The target, a PqqD family protein from an Oscillospiraceae bacterium, had this sequence: MRRKHMKRNENYILRQVADEYILVPLTSDFDFNGIIALNEVGKEIYDLLPQVASQEELIERLYATFDAPREEITADAEGFLAALREEKILLD

The starting design, an 86-residue minibinder, had this one: MLDKPMRFLYDGYILKKLKEEFKKLMNELKNADEEDLEEIYEKVDEIFDEIIEEVSDERERLIVLEIKYNFLDKIDELVKEKRKKR

Backbone model:
Amino acid sequence: MRRKHMKRNENYILRQVADEYILVPLTSDFDFNGIIALNEVGKEIYDLLPQVASQEELIERLYATFDAPREEITADAEGFLAALREEKILLD
Amino acid sequence: MLDKPMRFLYDGYILKKLKEEFKKLMNELKNADEEDLEEIYEKVDEIFDEIIEEVSDERERLIVLEIKYNFLDKIDELVKEKRKKR
Repeated sequence: MRRKHMKRNENYILRQVADEYILVPLTSDFDFNGIIALNEVGKEIYDLLPQVASQEELIERLYATFDAPREEITADAEGFLAALREEKILLD
Repeated sequence: MLDKPMRFLYDGYILKKLKEEFKKLMNELKNADEEDLEEIYEKVDEIFDEIIEEVSDERERLIVLEIKYNFLDKIDELVKEKRKKR
């Protein structure tokens, strides 16, 4: 049985500018509040979204990667995902 | 502790102007035919060049330039798609 994955909006592309990653909207579906820049952590999360079935799986991967308390990783990931959903970058 | 993973680059007059023009252009793309796309291409080129001249910060200028060229590339792709499907 195929796993469902978290889904990103295909009308955003990620471009690197210096030490940041810029999400460039390419769609006629505009209601964005600004131009979004991701740091390296944000890019890592963004790249993982299509590889995980749930927020809990995402947090597991982040906890395995970052030396931080799980509670802090969870709060930061939840906040980031909420922001991506508000901007319609994450579609689930 | 994780650093905050994202921030908005929507501060200052120039970036606000960029957002407003970007919104207008994307609305025009929504219903554009081939002739409209060529006209929009010229508008994008002129508008972004105007904005880039007003931006003094090199980093912001690079961001605006990247957005400009991705926009122009998208329009070029749309034009090719319409010619291909005729």

The site on the target included strands bearing Arg15, Glu20, Ile22 and Ile35 to Leu38, a loop from Leu26 to Gly34, and helices bearing Val41, Ile45, Phe80 and Ala83. All the structures and binding effects here were computed, and none was measured. Substitutions always refer to the binder, and the residues they touch belong to the target.

## Mutant 1

The first mutant was p.Arg7Tyr/p.Leu9Ile, in the binder's strand. The starting design could not be placed reliably, so the old residues had no known partners. The pair was predicted to improve binding and became the working design. Tyr7 lay against Phe80 and Ala83, and Ile9 against Gly34. An aromatic ring plausibly suited that nonpolar patch better than a charge, though neither substitution was tested alone.

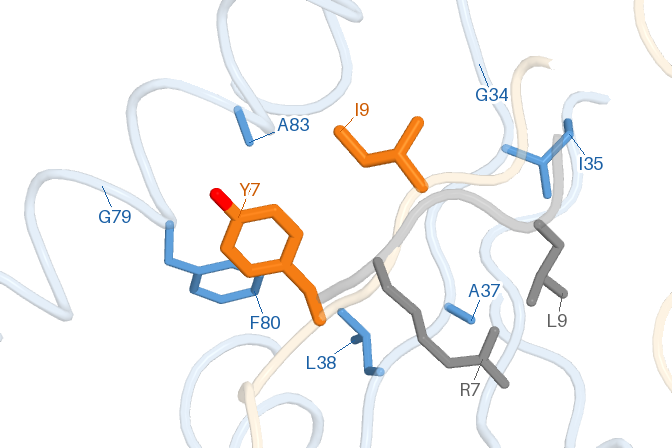
Substitutions p.Arg7Tyr/p.Leu9Ile near Gly34, Phe80 and Ala83, with old side chains gray, new ones orange and target residues blue. These views use one predicted model apiece and draw its polar contacts as dashes; a bond that most other predictions lack is treated as absent in the text.

## Mutant 2

Next came p.Met1Gln/p.Pro5Ile/p.Glu66Lys. Met1 had touched Phe66 and Ile73, Pro5's backbone had hydrogen-bonded to Asn39, and Glu66 had touched Val17 and formed a salt bridge with Arg15. This mutant ranked far lower, with no dependable pose. Repulsion between Lys66 and Arg15 was one possible cause.

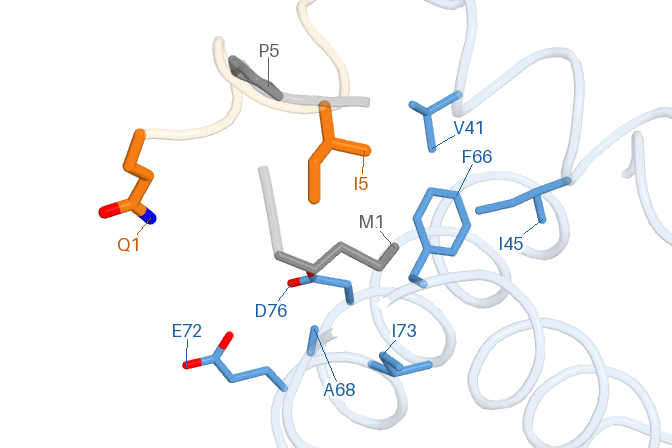
Substitutions p.Met1Gln/p.Pro5Ile overlaid on the earlier pose, near target Val41, Phe66 and Ile73.

## Mutant 3

In p.Leu2Phe/p.Tyr7Leu/p.Tyr10Gln, Leu2 had lacked a steady partner, Tyr7 had touched Phe80 and Ala83, and Tyr10 had hydrogen-bonded to Glu20 and Ile35. The combination was predicted to be tolerated. Phe2 reached Val41 and Phe66, Leu7 found Ile36 and Leu38, and Gln10 kept both bonds. The added packing brought no evident gain.

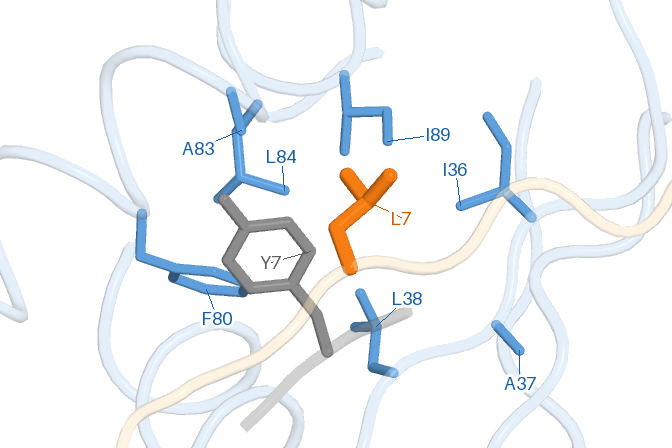
Substitution p.Tyr7Leu among target Ile36, Leu38, Phe80 and Ala83.

## Mutant 4

Mutant p.Leu2Thr/p.Phe8Tyr changed the unengaged Leu2 along with Phe8, whose backbone paired with Ala37. Predicted binding hardly moved. Thr2 touched Val41 and Tyr8 hydrogen-bonded to Glu20, but the binder's Tyr10 lost its own Glu20 bond, suggesting an even trade.

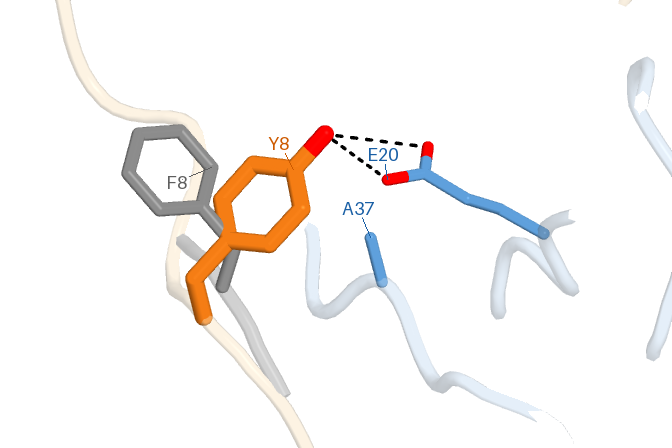
Substitution p.Phe8Tyr beside target Glu20 and Ala37.

## Mutant 5

With p.Tyr7Phe/p.Ile9Tyr, the residues against Phe80, Ala83 and Gly34 changed again. Both were predicted to be tolerated together. Phe7 covered more of the nonpolar patch, and Tyr9 hydrogen-bonded to Glu87. The hydroxyl at position 7 appeared dispensable.

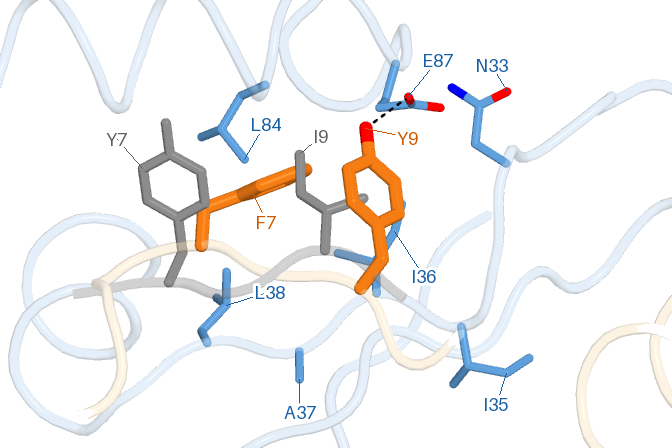
Substitutions p.Tyr7Phe/p.Ile9Tyr near target Ile36, Leu38 and Glu87.

## Mutant 6

Mutant p.Phe8Tyr/p.Lys19His altered the partner of Ala37 and a lysine that lay against Phe32 and bonded to its backbone. It ranked level with the working design. Tyr8 and His19 preserved those interactions, which probably explained the tie.

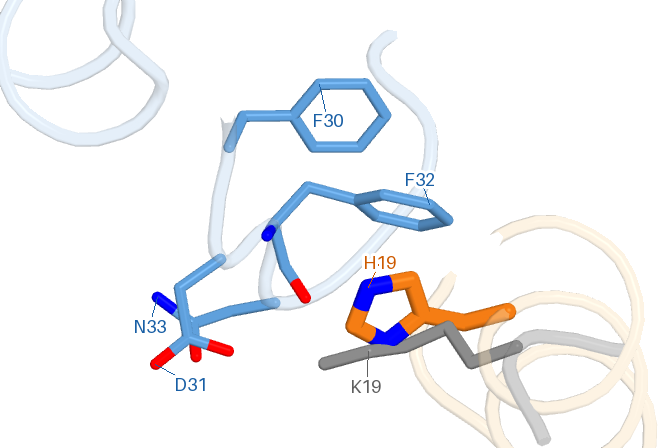
Substitution p.Lys19His beside target Asp31 and Phe32.

## Mutant 7

In p.Phe8Tyr/p.Leu15Arg, Phe8 had paired with Ala37 and Leu15 had rested on Ile35. The pair was predicted to impair binding, and the pose became uncertain. Since Tyr8 had twice been tolerated, the likelier culprit was the charged Arg15 of the binder, replacing a hydrophobic contact.

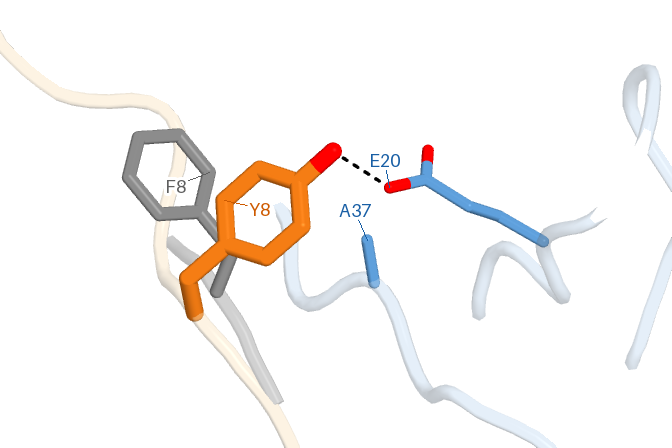
Substitution p.Phe8Tyr near target Glu20 and Ala37.

## Mutant 8

Then came p.Met6Leu/p.Phe8Leu/p.Ile63Gly. Met6 had paired with Asn39 and nestled among Val41, Ile45, Asp76 and Phe80, while Phe8 had paired with Ala37 and Ile63 had touched Ile22. This mutant ranked lower and could not be placed reliably. Glycine removes packing and destabilizes helices, but either leucine might have contributed.

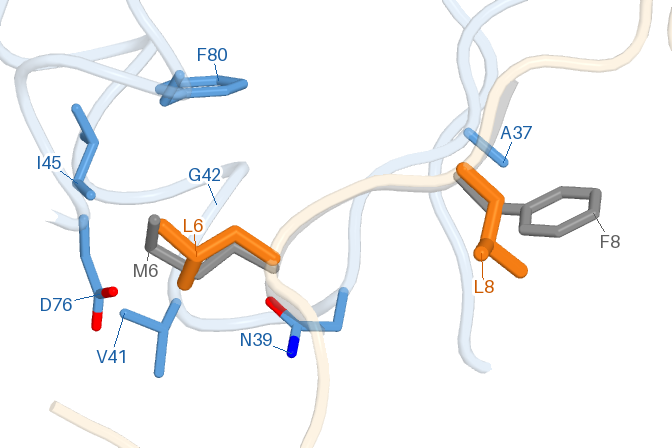
Substitutions p.Met6Leu/p.Phe8Leu near target Ala37, Val41, Ile45 and Phe80.

## Mutant 9

Before p.Lys4Arg/p.Leu62Pro/p.Glu66Met, Lys4 had grazed Asn39, Leu62 had touched Val17, and Glu66 had bridged to Arg15. The set was predicted to be tolerated. Arg4 and Pro62 kept their partners, and Met66 lay across Arg15, Val17, Ile22 and Val24. Packing may have compensated for the lost salt bridge.

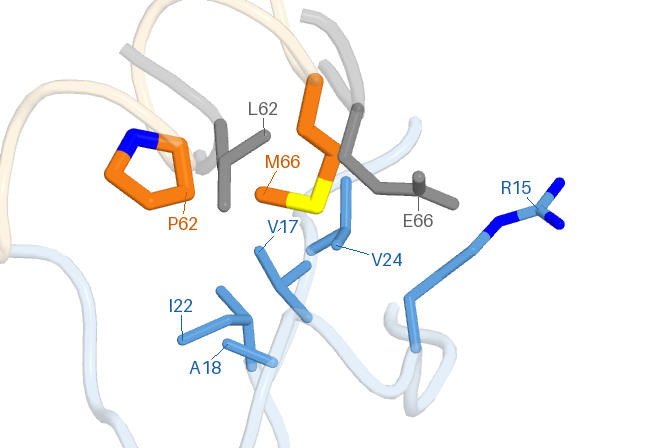
Substitutions p.Leu62Pro/p.Glu66Met near target Arg15, Val17 and Ile22.

## Mutant 10

Mutant p.Asp11Ile/p.Glu66Lys replaced an aspartate skimming Asn33 and Gly34, and the glutamate bridging to Arg15. It was predicted to be severely damaging, leaving no credible pose. Lys66 had now appeared in two steep declines while neutral methionine was tolerated, pointing to repulsion from Arg15.

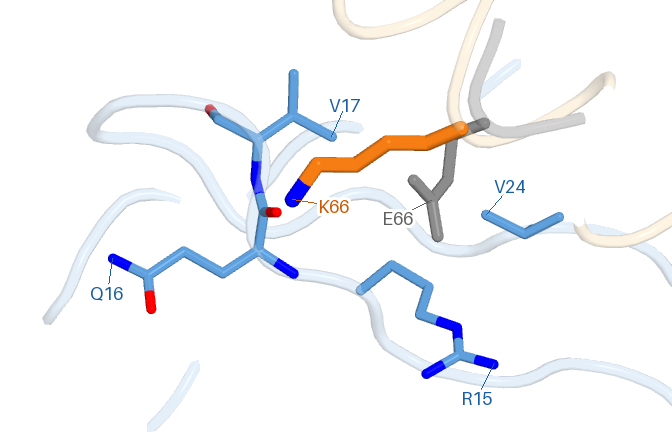
Substitution p.Glu66Lys overlaid on the earlier pose, near target Arg15 and Val17.

## Mutant 11

In p.Tyr7Phe/p.Ile9Val, the old residues had touched Phe80, Ala83 and Gly34. The ranking was essentially unchanged. Phe7 kept its partners and added Ile36 and Leu84, while Val9 still met Gly34, so side-chain size seemed to matter little at position 9.

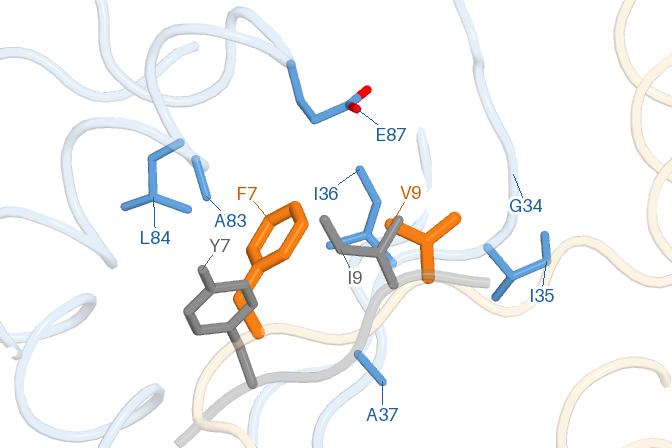
Substitutions p.Tyr7Phe/p.Ile9Val near target Gly34, Ile36 and Ala83.

## Mutant 12

Mutant p.Met1Ser/p.Pro5Ile replaced the methionine on Phe66 and Ile73 and the proline bonded to Asn39. It was predicted to be tolerated. Ser1 only brushed the target, while Ile5 kept the backbone bond and touched Val41. This further implicated Lys66 in mutant 2.

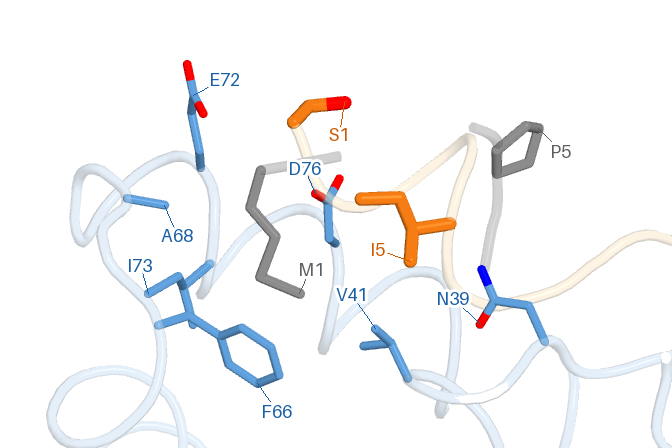
Substitutions p.Met1Ser/p.Pro5Ile near target Asn39, Val41 and Phe66.

## Mutant 13

With p.Arg59Thr/p.Ile63Glu, the residues replaced had bridged to Asp19 and Glu20 and packed against Ile22, respectively. Binding was predicted to be impaired, with no trustworthy pose. Losing a positive charge and adding a negative one probably suited this acidic, partly hydrophobic surface poorly.

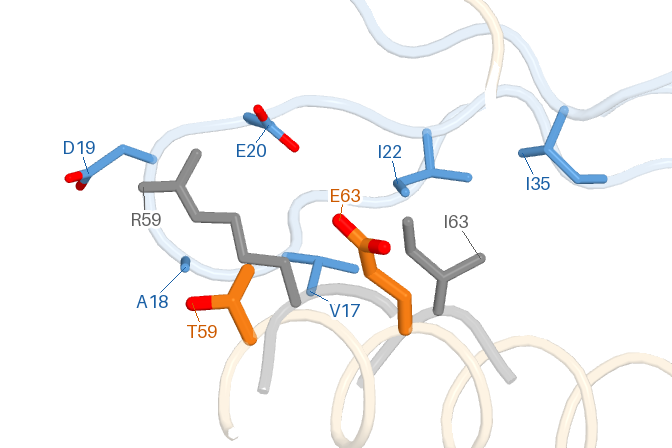
Substitutions p.Arg59Thr/p.Ile63Glu near target Asp19, Glu20 and Ile22.

## Mutant 14

In p.Met1Ser/p.Lys80Glu, Met1 had touched Phe66 and Ile73, and Lys80 nothing consistently. The pair was predicted to be neutral. Ser1 grazed Asp67 and Ala68, and Glu80 stayed unengaged, so both positions looked peripheral.

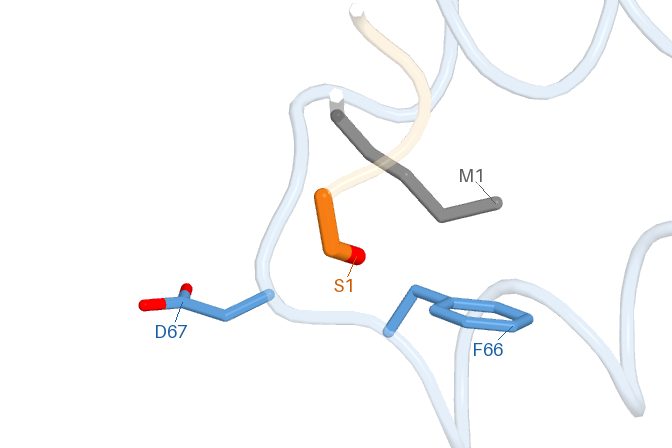
Substitution p.Met1Ser near target Phe66 and Asp67, with the old binder overlaid on the new pose.

## Mutant 15

Mutant p.Lys4Gln/p.Asp11Asn/p.Met26Asn changed two residues in glancing contact with Asn39, Asn33 and Gly34, plus a methionine against Ser28. It ranked about the same. Gln4 and Asn11 remained marginal, and Asn26 hydrogen-bonded to Ser28's backbone, perhaps offsetting the lost packing.

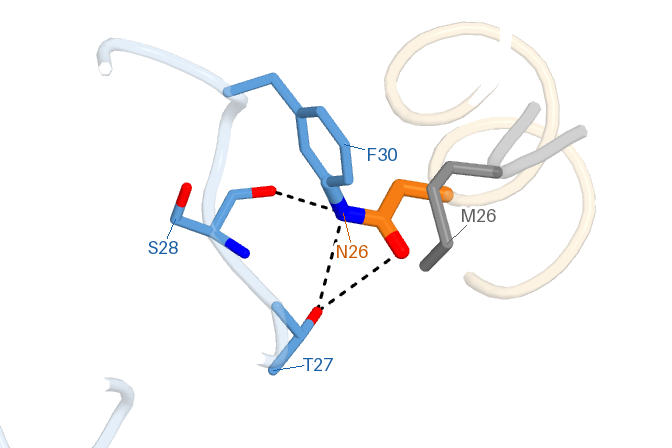
Substitution p.Met26Asn beside target Thr27, Ser28 and Phe30.

## Mutant 16

Before p.Phe8Arg/p.Lys23Trp/p.Asn70Ala, Phe8 had paired with Ala37, Lys23 had lacked a steady partner, and Asn70 had hydrogen-bonded to Arg15. This mutant ranked far higher and became the working design. Arg8 kept the backbone pairing and added a salt bridge to Glu20, Trp23 lay on Ser28, and Ala70 touched Arg15. Charge complementarity and loop packing could both have helped, but their shares were unknown.

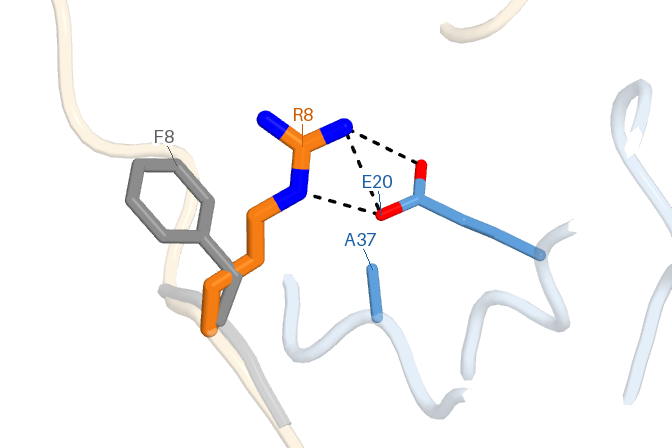
Substitution p.Phe8Arg beside target Glu20 and Ala37.

## Mutant 17

In p.Met1Ser/p.Phe71Met, Met1 had touched Phe66, Ile73 and Asp76, and Phe71 had grazed Leu26. The pair was predicted to be advantageous and was carried forward. Ser1 had no steady partner and Met71 still only grazed Leu26, so the contacts did not explain the gain.

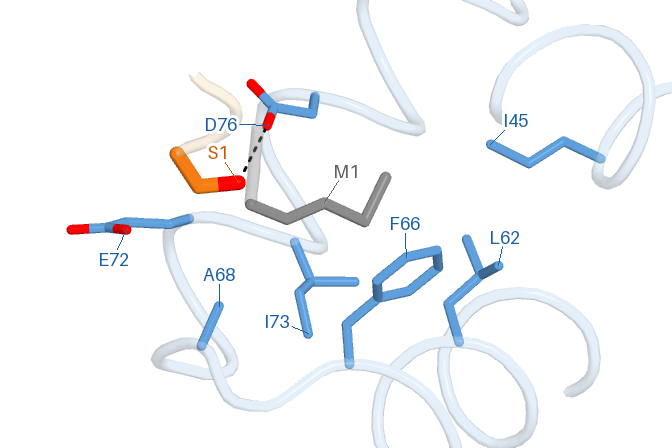
Substitution p.Met1Ser near target Phe66, Ile73 and Asp76.

## Mutant 18

Mutant p.Tyr7Ile/p.Met26Phe/p.Ala70Glu replaced residues lying against Phe80 and Ala83, Leu26 to Ser28, and Arg15, respectively. It was predicted to impair binding greatly. Ile7 met Ile36, Leu38 and Phe80, and Glu70 even gained a salt bridge to Arg15. However, Phe26 missed Ser28, and the binder's Phe22 lost Val24 and Phe32. Disturbed loop packing was a possible cause, though no substitution was isolated.

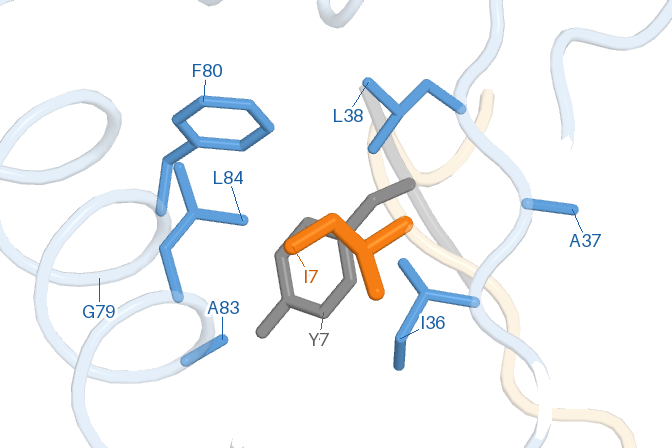
Substitution p.Tyr7Ile among target Ile36, Leu38 and Phe80.

## Mutant 19

In p.Met6Tyr/p.Lys19Leu/p.Met26Leu, Met6 had sat among Val41, Ile45, Asp76 and Phe80. Lys19 had engaged Asp31 and Phe32, and Met26 had touched Leu26 to Ser28. The set was predicted to improve binding and was kept. Tyr6 retained the same partners, Leu19 packed against Phe32, Gly34 and Ile35, and the binder's Leu26 reached Phe32. Better hydrophobic coverage may have outweighed the lost salt bridge to Asp31.

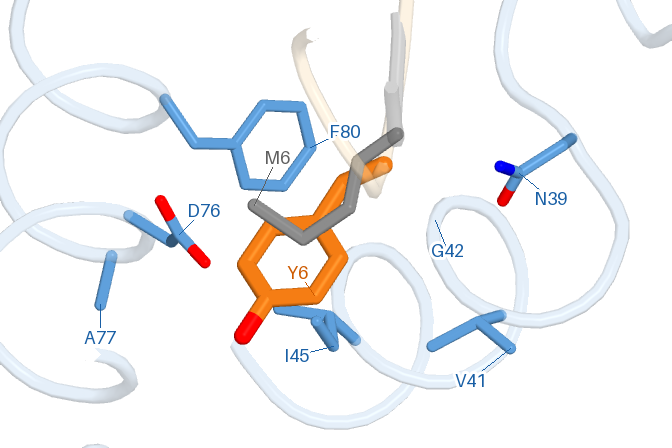
Substitution p.Met6Tyr among target Val41, Ile45, Asp76 and Phe80.

## What the target wanted

The best design combined mutants 1, 16, 17 and 19, and ranked far higher than the start, with a confidently predicted interface: SLDKPYYRIYDGYILKKLLEEFWKLLNELKNADEEDLEEIYEKVDEIFDEIIEEVSDERERLIVLEIKYAMLDKIDELVKEKRKKR

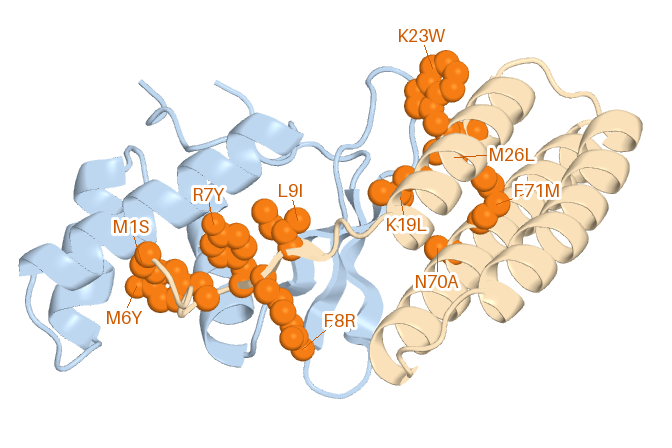
The final complex, with the target pale blue, the binder pale orange and side chains that differ from the start as orange spheres.

The predictions favored a binder segment whose backbone paired with Asn39, Ala37 and Ile35 through positions 6, 8 and 10. Large hydrophobic side chains at 6 and 7, both finally tyrosine, covered the patch around Phe80. Leu15, Leu19, Phe22, Trp23 and Leu26 of the binder covered Ile35 and the Phe32 loop, while Ile63 and Ile67 met Ile22 and Ile35.

Around this packing, the models favored complementary charges: arginines at 8 and 59 facing the acidic Asp19 and Glu20 region, and Glu66 and Asp73 facing Arg15. Binder positions 1, 2, 4 and 9 looked forgiving.

The predictions argued against lysine at 66, a charge at 15, and glycine or glutamate at 63, although each was tried only alongside other substitutions. An extra contact, even a salt bridge, did not guarantee better predicted binding.